# Fitting an antibody to the helices and loops of ClpS

How can one binding surface cover exposed aromatic rings while also satisfying nearby charges and backbone carbonyls? This site on ClpS, the ATP-dependent Clp protease adapter protein, poses that problem: tyrosines and charged side chains line its helices, beside a short loop with accessible backbone.

Target sequence: MGVMSIALPDVDREVQQRESPEHPAVWQTVVWNDPVNLMSYVVHVFRSYFGFSTDRATALMMDVHERGHAVVAEGPREQMELHAQAMHDYGLWATVRRIPR

Starting antibody Fv: VH: DVQLQESGPSLVKPSQTLSLTCSVTGDSITSNGWSWIRKFPGNRLEYMGYVALEGDTEYNPSLKSRISITRDTSKNQYYLDLNSVTTEDTATYYCANTPLEYWGQGTLVTVSA VL: DIVLTQSPATLSVTPGNSVSLSCRASQSVYKLLHWYQQKSHESPRLLIKAASTLASGIPSRFSGSGSGTDFTLSINSVETEDFGMYFCQQGFGEPYTFGGGTKLEIK

Predicted starting complex, target first:
């Protein structure tokens, strides 16, 4: 099951750390700015899918607009990939990236 | 593997407060948003409101003066309080996660003198 | 409130035939439209999310289409376990609302 969007490798070139039981890798779902989608639509996707408050969903949407992206979730890789797929299903641009912990 | 289960009284008198509990297993109550929905006789569904992942609440405006949704993270439960009920509040009450993917079994609450 | 109008109210079908159920929104809900099934004595079950995405564990005979105001749930080759109520739900306007439902029954 592949990612259905054009994924940019906006991976912080990372510290090459191997995952271990003591230091498991943390993954993020990152939503990227998309000039096609209305800002209010993005807020409602964030609220309805993630269960965010209006305030948090709005803040994340402003990060997407102003900074070009926002981290909307962190956790295990498989879950972050499911979130990215869900964002694609709603017509948003999203990728998954790893961070060392 | 998320499971939700409603509990509370099946009969409430008019003017009293309807109070329900949703017990959540398989996920932490703070890792998601949690909703209450009710189904009236005649198959009409109404979204009542939710407690957000951050703990803030958002309510259906038609209920805002009477509804309270709270949670207890130590018990992994969240709650519905609906004040000043009338017979028009008779319904099956459901708890569910956001995005309404996992639902409890529902509990019928009858409001009757 | 955004009104979701489902039609028909009741749909009688012989198992093996295909059906389509309609949901129309009183204003655009974009893709924030979801479909649920509710059988007798069961809780609602998510079938389709985001207008057209099949939910996990749902048979591929179910599909959804539409955006904006007009949405369709299709069931290809209805099976006996598919009989029950079907609801659409929008998550764009406040409050979230449900359609009045379509009853799918054996004929």
């Amino acid at each position: 099951m592949g990612v259905m969007s054009i994924a940019l490798p906006d991976v912080d070139r990372e510290v090459q750390q191997r995952e271990s039981p003591e230091h498991p890798a943390v993954w993020q779902t990152v939503v990227w700015n998309d000039p096609v989608n209305l800002m209010s639509y993005v807020v409602h996707v964030f609220r309805s899918y993630f269960g965010f408050s209006t305030d948090r969903a709005t803040a994340l949407m402003m990060d997407v607009h102003e900074r070009g992206h926002a981290v909307v979730a962190e956790g295990p890789r498989e879950q972050m990939e499911l979130h990215a797929q869900a964002m694609h299903d709603y017509g948003l641009w999203a990728t998954v990236r790893r961070i060392p912990r | 593997d998320v499971q939700l289960q409603e509990s509370g009284p099946s009969l409430v008198k008019p003017s009293q407060t309807l109070s329900l509990t949703c017990s959540v297993t398989g996920d932490s109550i703070t890792s998601n948003g949690w909703s209450w929905i009710r189904k009236f006789p005649g198959n009409r569904l109404e979204y009542m409101g939710y407690v957000a992942l951050e703990g803030d609440t958002e309510y259906n405006p038609s209920l805002k003066s009477r509804i309270s949704i709270t949670r207890d993270t130590s018990k992994n439960q969240y709650y519905l309080d609906l004040n000043s009920v009338t017979t028009e509040d008779t319904a099956t009450y459901y708890c569910a996660n956001t995005p309404l993917e996992y639902w409890g079994q529902g509990t019928l609450v009858t409001v009757s003198a | 409130d955004i009104v979701l109008t489902q039609s028909p109210a009741t749909l009688s079908v012989t198992p093996g035939n295909s059906v389509s159920l309609s949901c129309r929104a009183s204003q655009s809900v974009y893709k924030l439209l979801h479909w649920y099934q509710q059988k007798s004595h069961e809780s609602p079950r998510l079938l389709i999310k985001a207008a057209s995405t099949l939910a996990s564990g749902i048979p591929s005979r179910f599909s959804g289409s539409g955006s904006g105001t007009d949405f369709t749930l299709s069931i290809n080759s209805v099976e006996t376990e598919d009989f029950g109520m079907y609801f659409c739900q929008q998550g764009f306007g406040e409050p979230y609302t449900f359609g009045g439902g379509t009853k799918l029954e054996i004929k």

Numbering is sequential along each chain, not by an antibody convention. Every structure and effect described here is computed, not measured. Each trial is compared with the reference, the best design so far.

## Trial 1: Heavy-chain E54D and T98I

Together, heavy-chain E54D and T98I are strongly disfavored by the calculation. In the reference, heavy-chain Glu54 lies against target Phe52 and Arg56 and hydrogen-bonds to the Ser53 backbone, while heavy-chain Thr98 rests on target Ser48 and Gly51. The variant has no reliable docked structure, so either shortened reach or added bulk could be responsible.

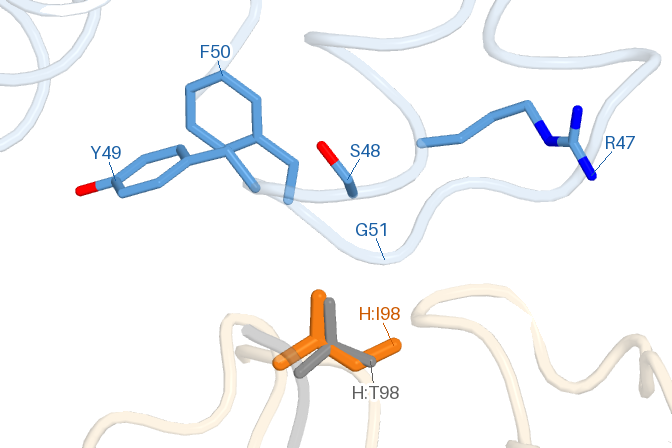
Heavy-chain T98I beside target Arg47 through Gly51, with the old side chain gray, the new one orange and target residues blue. The close-ups each come from a single predicted structure, whose polar contacts are dashed; the description keeps to bonds found in a majority of the models.

## Trial 2: Heavy-chain E58S

With heavy-chain E58S, predicted binding is much weaker. The glutamate, in CDR-H2, forms a salt bridge with target Arg47 and hydrogen-bonds to the side chain and backbone of target Thr54. Serine is neutral and probably too short to substitute, and the model finds no convincing placement.

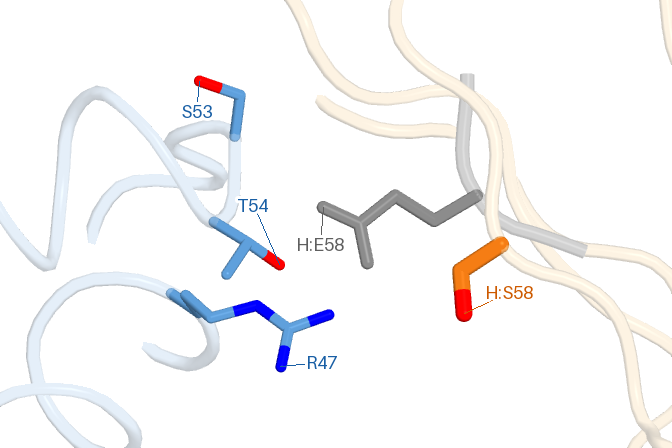
Heavy-chain E58S with target Arg47, Ser53 and Thr54.

## Trial 3: Heavy-chain E58Y

Heavy-chain E58Y is predicted to destabilize the complex severely. Tyrosine only grazes target Arg47, and the bonds to target Thr54 disappear. A longer reach and a hydroxyl apparently cannot replace the carboxylate.

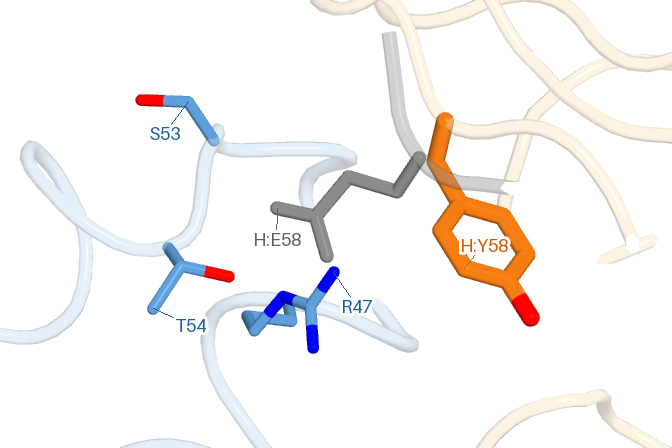
Heavy-chain E58Y beside target Arg47, Ser53 and Thr54.

## Trial 4: Heavy-chain P99R and light-chain T53V

Heavy-chain P99R with light-chain T53V is predicted to boost binding. In CDR-H3, proline hardly reaches the target, whereas arginine lies against target Tyr49 and hydrogen-bonds to its backbone. The light-chain valine contacts target Asp89 as threonine did, and heavy-chain Thr98 stops packing on target Ser48. Arginine is the likelier contributor, though it is not tested alone. Both substitutions enter the reference.

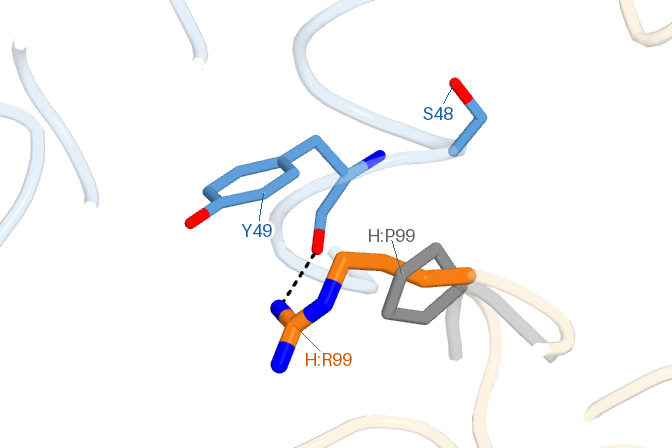
Heavy-chain P99R with target Ser48 and Tyr49.

## Trial 5: Light-chain A50V and V53S

Light-chain A50V and V53S leave predicted binding essentially unchanged. In CDR-L2, valine meets target Tyr90 as alanine did, serine largely withdraws from target Asp89, and light-chain His34 loses contact with target Tyr90. This edge seems to tolerate modest changes in size. The reference stays.

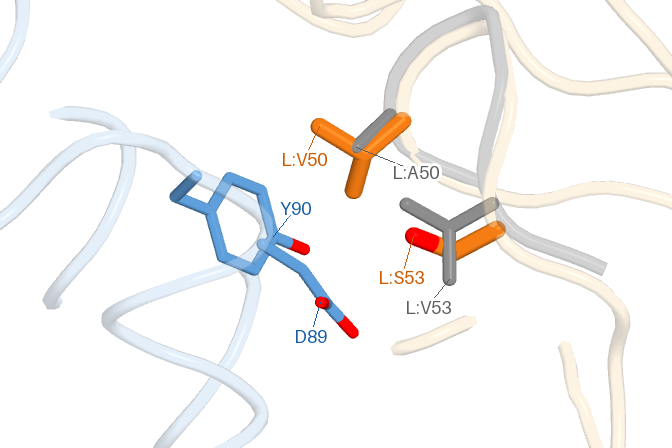
Light-chain A50V and V53S near target Asp89 and Tyr90.

## Trial 6: Heavy-chain E58R

Heavy-chain E58R is computed to be highly unfavorable, and no dependable pose emerges. It removes the glutamate that bonds to target Thr54 and puts a positive charge near target Arg47, plausibly adding repulsion to lost hydrogen bonding.

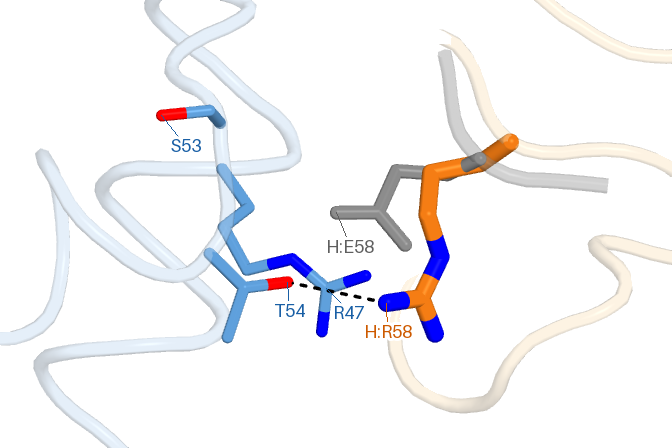
Heavy-chain E58R near target Arg47, Ser53 and Thr54.

## Trial 7: Heavy-chain A52V and light-chain Y96S

Predicted binding is far weaker with heavy-chain A52V and light-chain Y96S. The alanine sits against target Ser53, and the tyrosine brushes target Arg47 and Ser48. Valine may crowd the loop, or serine may leave a gap; without a trustworthy modelled complex, the cause stays open.

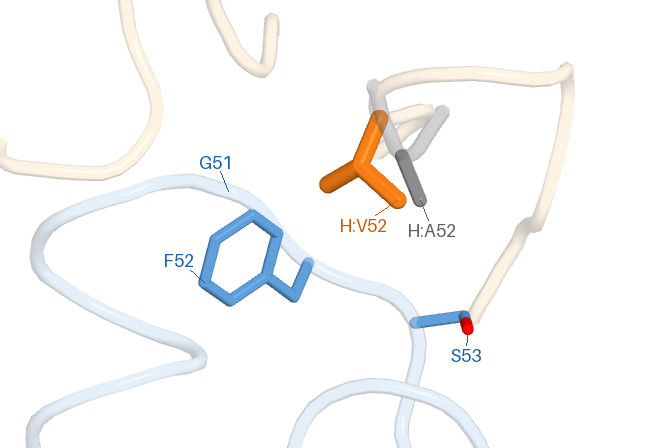
Heavy-chain A52V, laid onto the earlier design's pose, with target Gly51, Phe52 and Ser53.

## Trial 8: Heavy-chain D56N and R99G

The calculation strongly disfavors heavy-chain D56N with R99G. Asparagine keeps the aspartate's contact with target Ser53. Glycine makes a backbone hydrogen bond to target Ser48 but gives up arginine's hold on target Tyr49. That loss, or a floppier loop, may outweigh gains elsewhere, which include a renewed salt bridge from heavy-chain Glu58 to target Arg47.

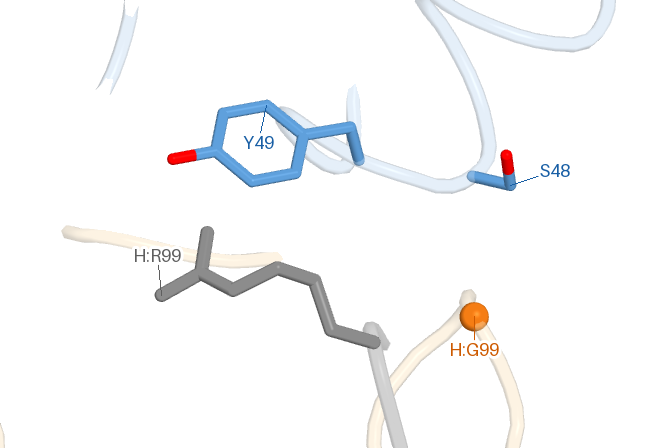
Heavy-chain R99G with target Ser48 and Tyr49.

## Trial 9: Light-chain Y96W

Light-chain Y96W is predicted to stabilize the complex. Where tyrosine only skims target Arg47 and Ser48, the larger indole in CDR-L3 packs against both. Heavy-chain Thr98 and Arg99 gain hydrogen bonds to the target Ser48 backbone, and heavy-chain Glu58 pairs with target Arg47. Filling this space appears to seat the neighboring loops better. Tryptophan joins the reference.

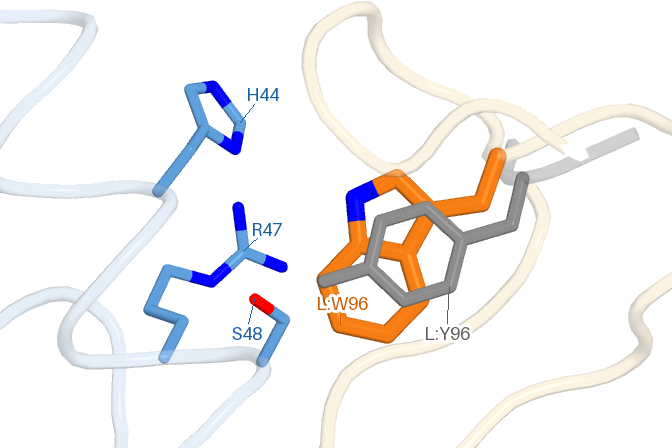
Light-chain Y96W with target His44, Arg47 and Ser48.

## Trial 10: Light-chain K31M

Light-chain K31M is computed to be roughly neutral. Lysine's hydrogen bond to the target Asp89 backbone gives way to methionine packing on target Tyr90, while light-chain Phe92 loses contact with target Ser40. The exchanges may simply balance, and the reference keeps lysine.

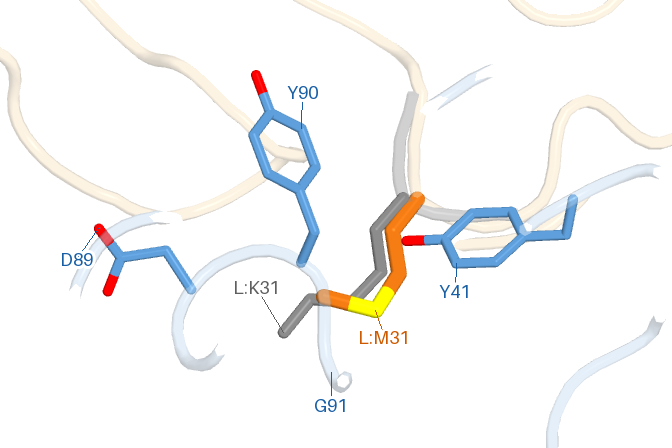
Light-chain K31M among target Tyr41, Asp89, Tyr90 and Gly91.

## Trial 11: Light-chain Y30I and E94D

Predicted binding is stronger with light-chain Y30I and E94D. In CDR-L1, isoleucine retains tyrosine's contact with target Tyr41 but lets go of Leu38. In CDR-L3, aspartate preserves the salt bridge to target Arg47. Smaller side chains might fit more easily, but these contacts do not explain the gain. Both are carried forward.

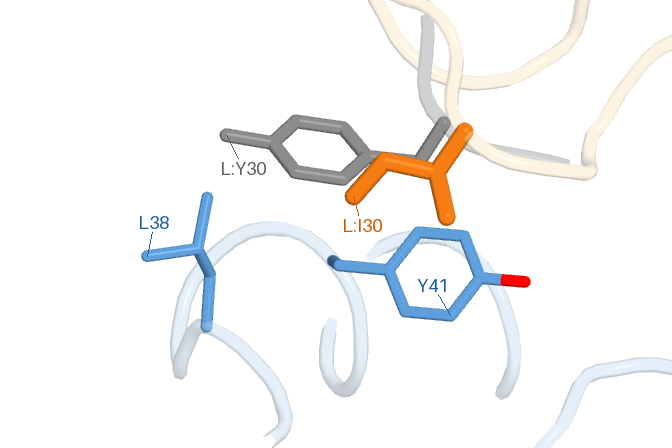
Light-chain Y30I with target Leu38 and Tyr41.

## Trial 12: Heavy-chain L53Y and light-chain L32F

Heavy-chain L53Y with light-chain L32F is predicted to diminish binding sharply. Tyrosine keeps the backbone bond to target Gly51 but shifts its packing from that residue to Phe52. Phenylalanine touches the same target residues as leucine: Tyr41, His44, Val45 and Tyr90. However, heavy-chain Thr98 and Arg99 lose their bonds to target Ser48, suggesting that added bulk displaces the interface.

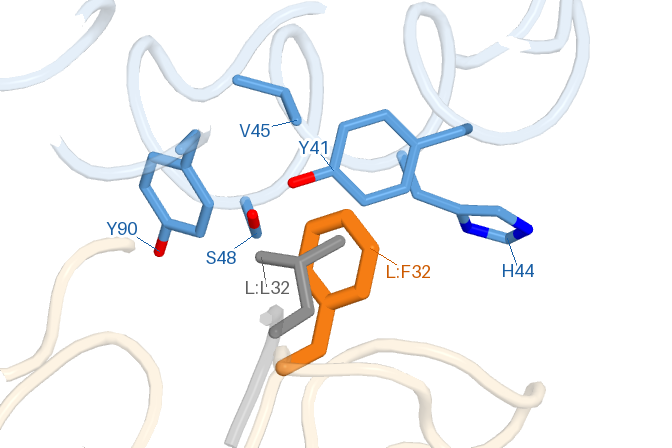
Light-chain L32F among target Tyr41, His44, Val45, Ser48 and Tyr90.

## Trial 13: Light-chain F92Y and D94S

Light-chain F92Y and D94S are jointly computed to be unfavorable. The new tyrosine hydrogen-bonds to target Ser40, but serine reduces the salt bridge with target Arg47 to a hydrogen bond. Light-chain Gly91 and Trp96 also lose the bonds they make to target His44 in the current reference. One added hydroxyl seems insufficient compensation.

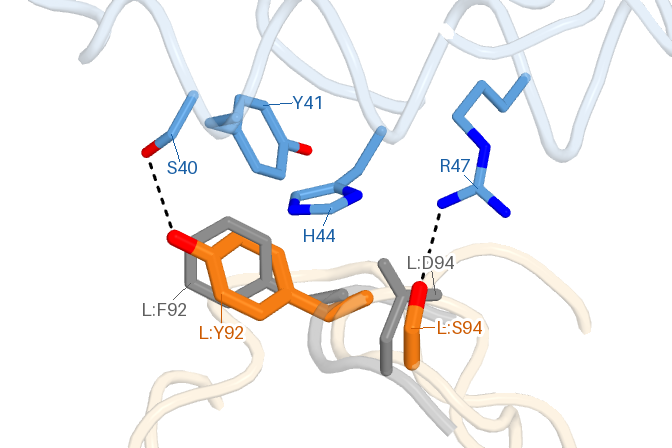
Light-chain F92Y and D94S with target Ser40, Tyr41, His44 and Arg47.

## Trial 14: Heavy-chain R99P and light-chain W96Y

With heavy-chain R99P and light-chain W96Y, both returns to starting residues, predicted binding is weaker. Proline surrenders the hydrogen bonds to target Ser48 and Tyr49. Tyrosine lacks tryptophan's bond to target His44 and its close packing on Arg47 and Ser48. This supports the value of contact along that helix.

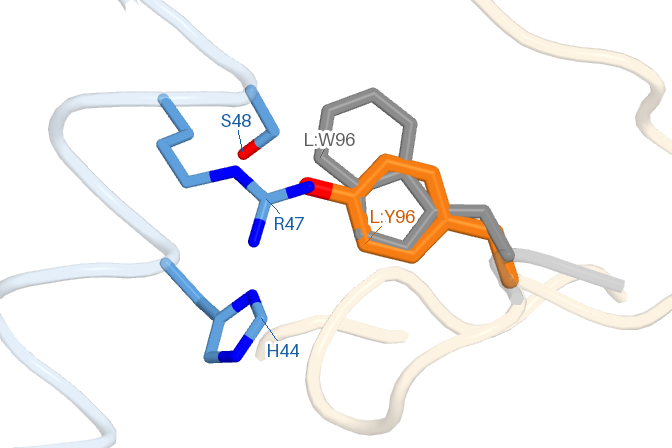
Light-chain W96Y beside target His44, Arg47 and Ser48.

## Trial 15: Heavy-chain E58L

Heavy-chain E58L is disfavored by the calculation. Leucine makes only glancing contact with target Arg47 and Thr54, and light-chain Trp96 loses its bond to target His44. As with serine, tyrosine and arginine, the likely cost is the missing carboxylate, which bonds to target Thr54 even when its salt bridge is absent.

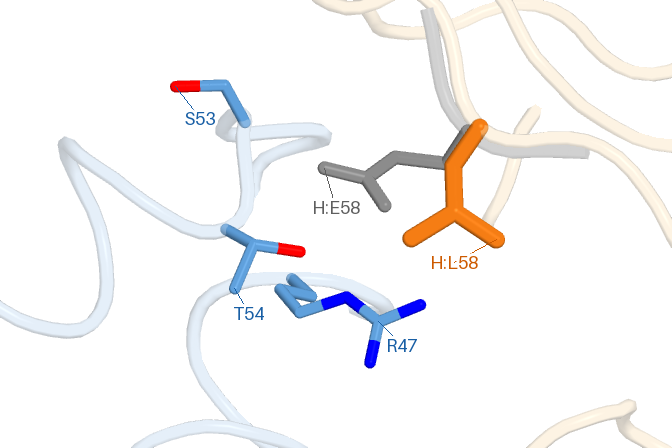
Heavy-chain E58L with target Arg47, Ser53 and Thr54.

## Trial 16: Heavy-chain Y50M and light-chain V53D

Combining heavy-chain Y50M and light-chain V53D is predicted to destabilize the complex greatly. Methionine loses tyrosine's hydrogen bonds to target Arg47 and the Phe52 backbone, merely brushing Gly51. The new aspartate sits against target Asp89, bringing like charges together. Either could account for the drop.

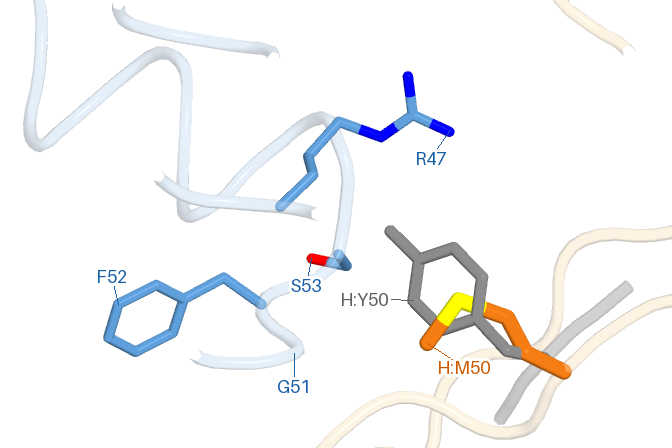
Heavy-chain Y50M with target Arg47, Gly51, Phe52 and Ser53.

## Trial 17: Heavy-chain G33K and light-chain A50V

Heavy-chain G33K with light-chain A50V is computed to be very unfavorable. The glycine, in CDR-H1, lies just within reach of target Phe50 and Gly51, while the alanine rests on target Asp89 and Tyr90. No credible pose results. Because A50V is tolerated in trial 5, crowding by lysine is the likelier cause, though unproven.

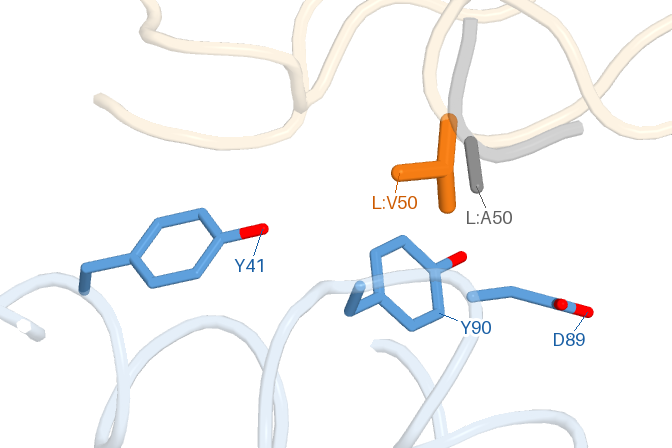
Light-chain A50V, laid onto the earlier design's pose, with target Tyr41, Asp89 and Tyr90.

## The design and its site

The best design is the reference from trial 11, carrying heavy-chain P99R and light-chain Y30I, T53V, E94D and Y96W. Its predicted binding is far stronger than the starting antibody's, and its interface is modelled with confidence.

Final sequences: VH: DVQLQESGPSLVKPSQTLSLTCSVTGDSITSNGWSWIRKFPGNRLEYMGYVALEGDTEYNPSLKSRISITRDTSKNQYYLDLNSVTTEDTATYYCANTRLEYWGQGTLVTVSA VL: DIVLTQSPATLSVTPGNSVSLSCRASQSVIKLLHWYQQKSHESPRLLIKAASVLASGIPSRFSGSGSGTDFTLSINSVETEDFGMYFCQQGFGDPWTFGGGTKLEIK

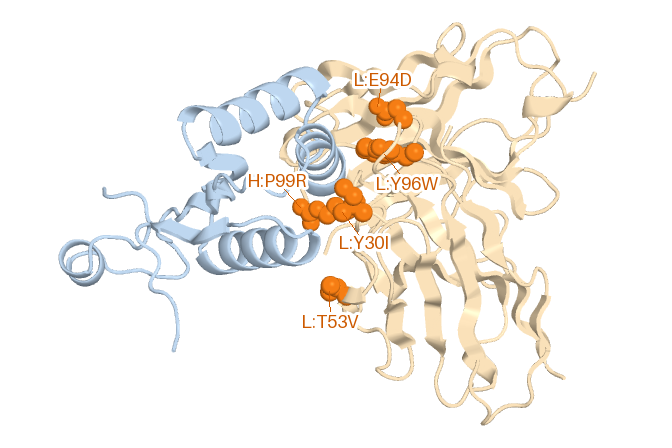
The whole final complex, with the target pale blue, the binder pale orange and side chains that differ from the start as orange spheres.

The predictions favor polar partners around target Arg47 and Thr54: glutamate at heavy-chain 58 most clearly, and probably tyrosine at heavy-chain 50 and an acid at light-chain 94. Along target His44 to Tyr49, they favor tryptophan at light-chain 96 and, with less direct evidence, arginine at heavy-chain 99. Light-chain Ile30, Leu32 and Phe92 supply nonpolar cover around target Tyr41, while light-chain 31 appears to accept either lysine or methionine.

The clearest thing to avoid is removing the carboxylate at heavy-chain 58. Paired substitutions also caution against an acid facing target Asp89, and against extra bulk at light-chain 32 or at heavy-chain 33, 52, 53 and 98, where the antibody closely approaches the target's loop around Gly51.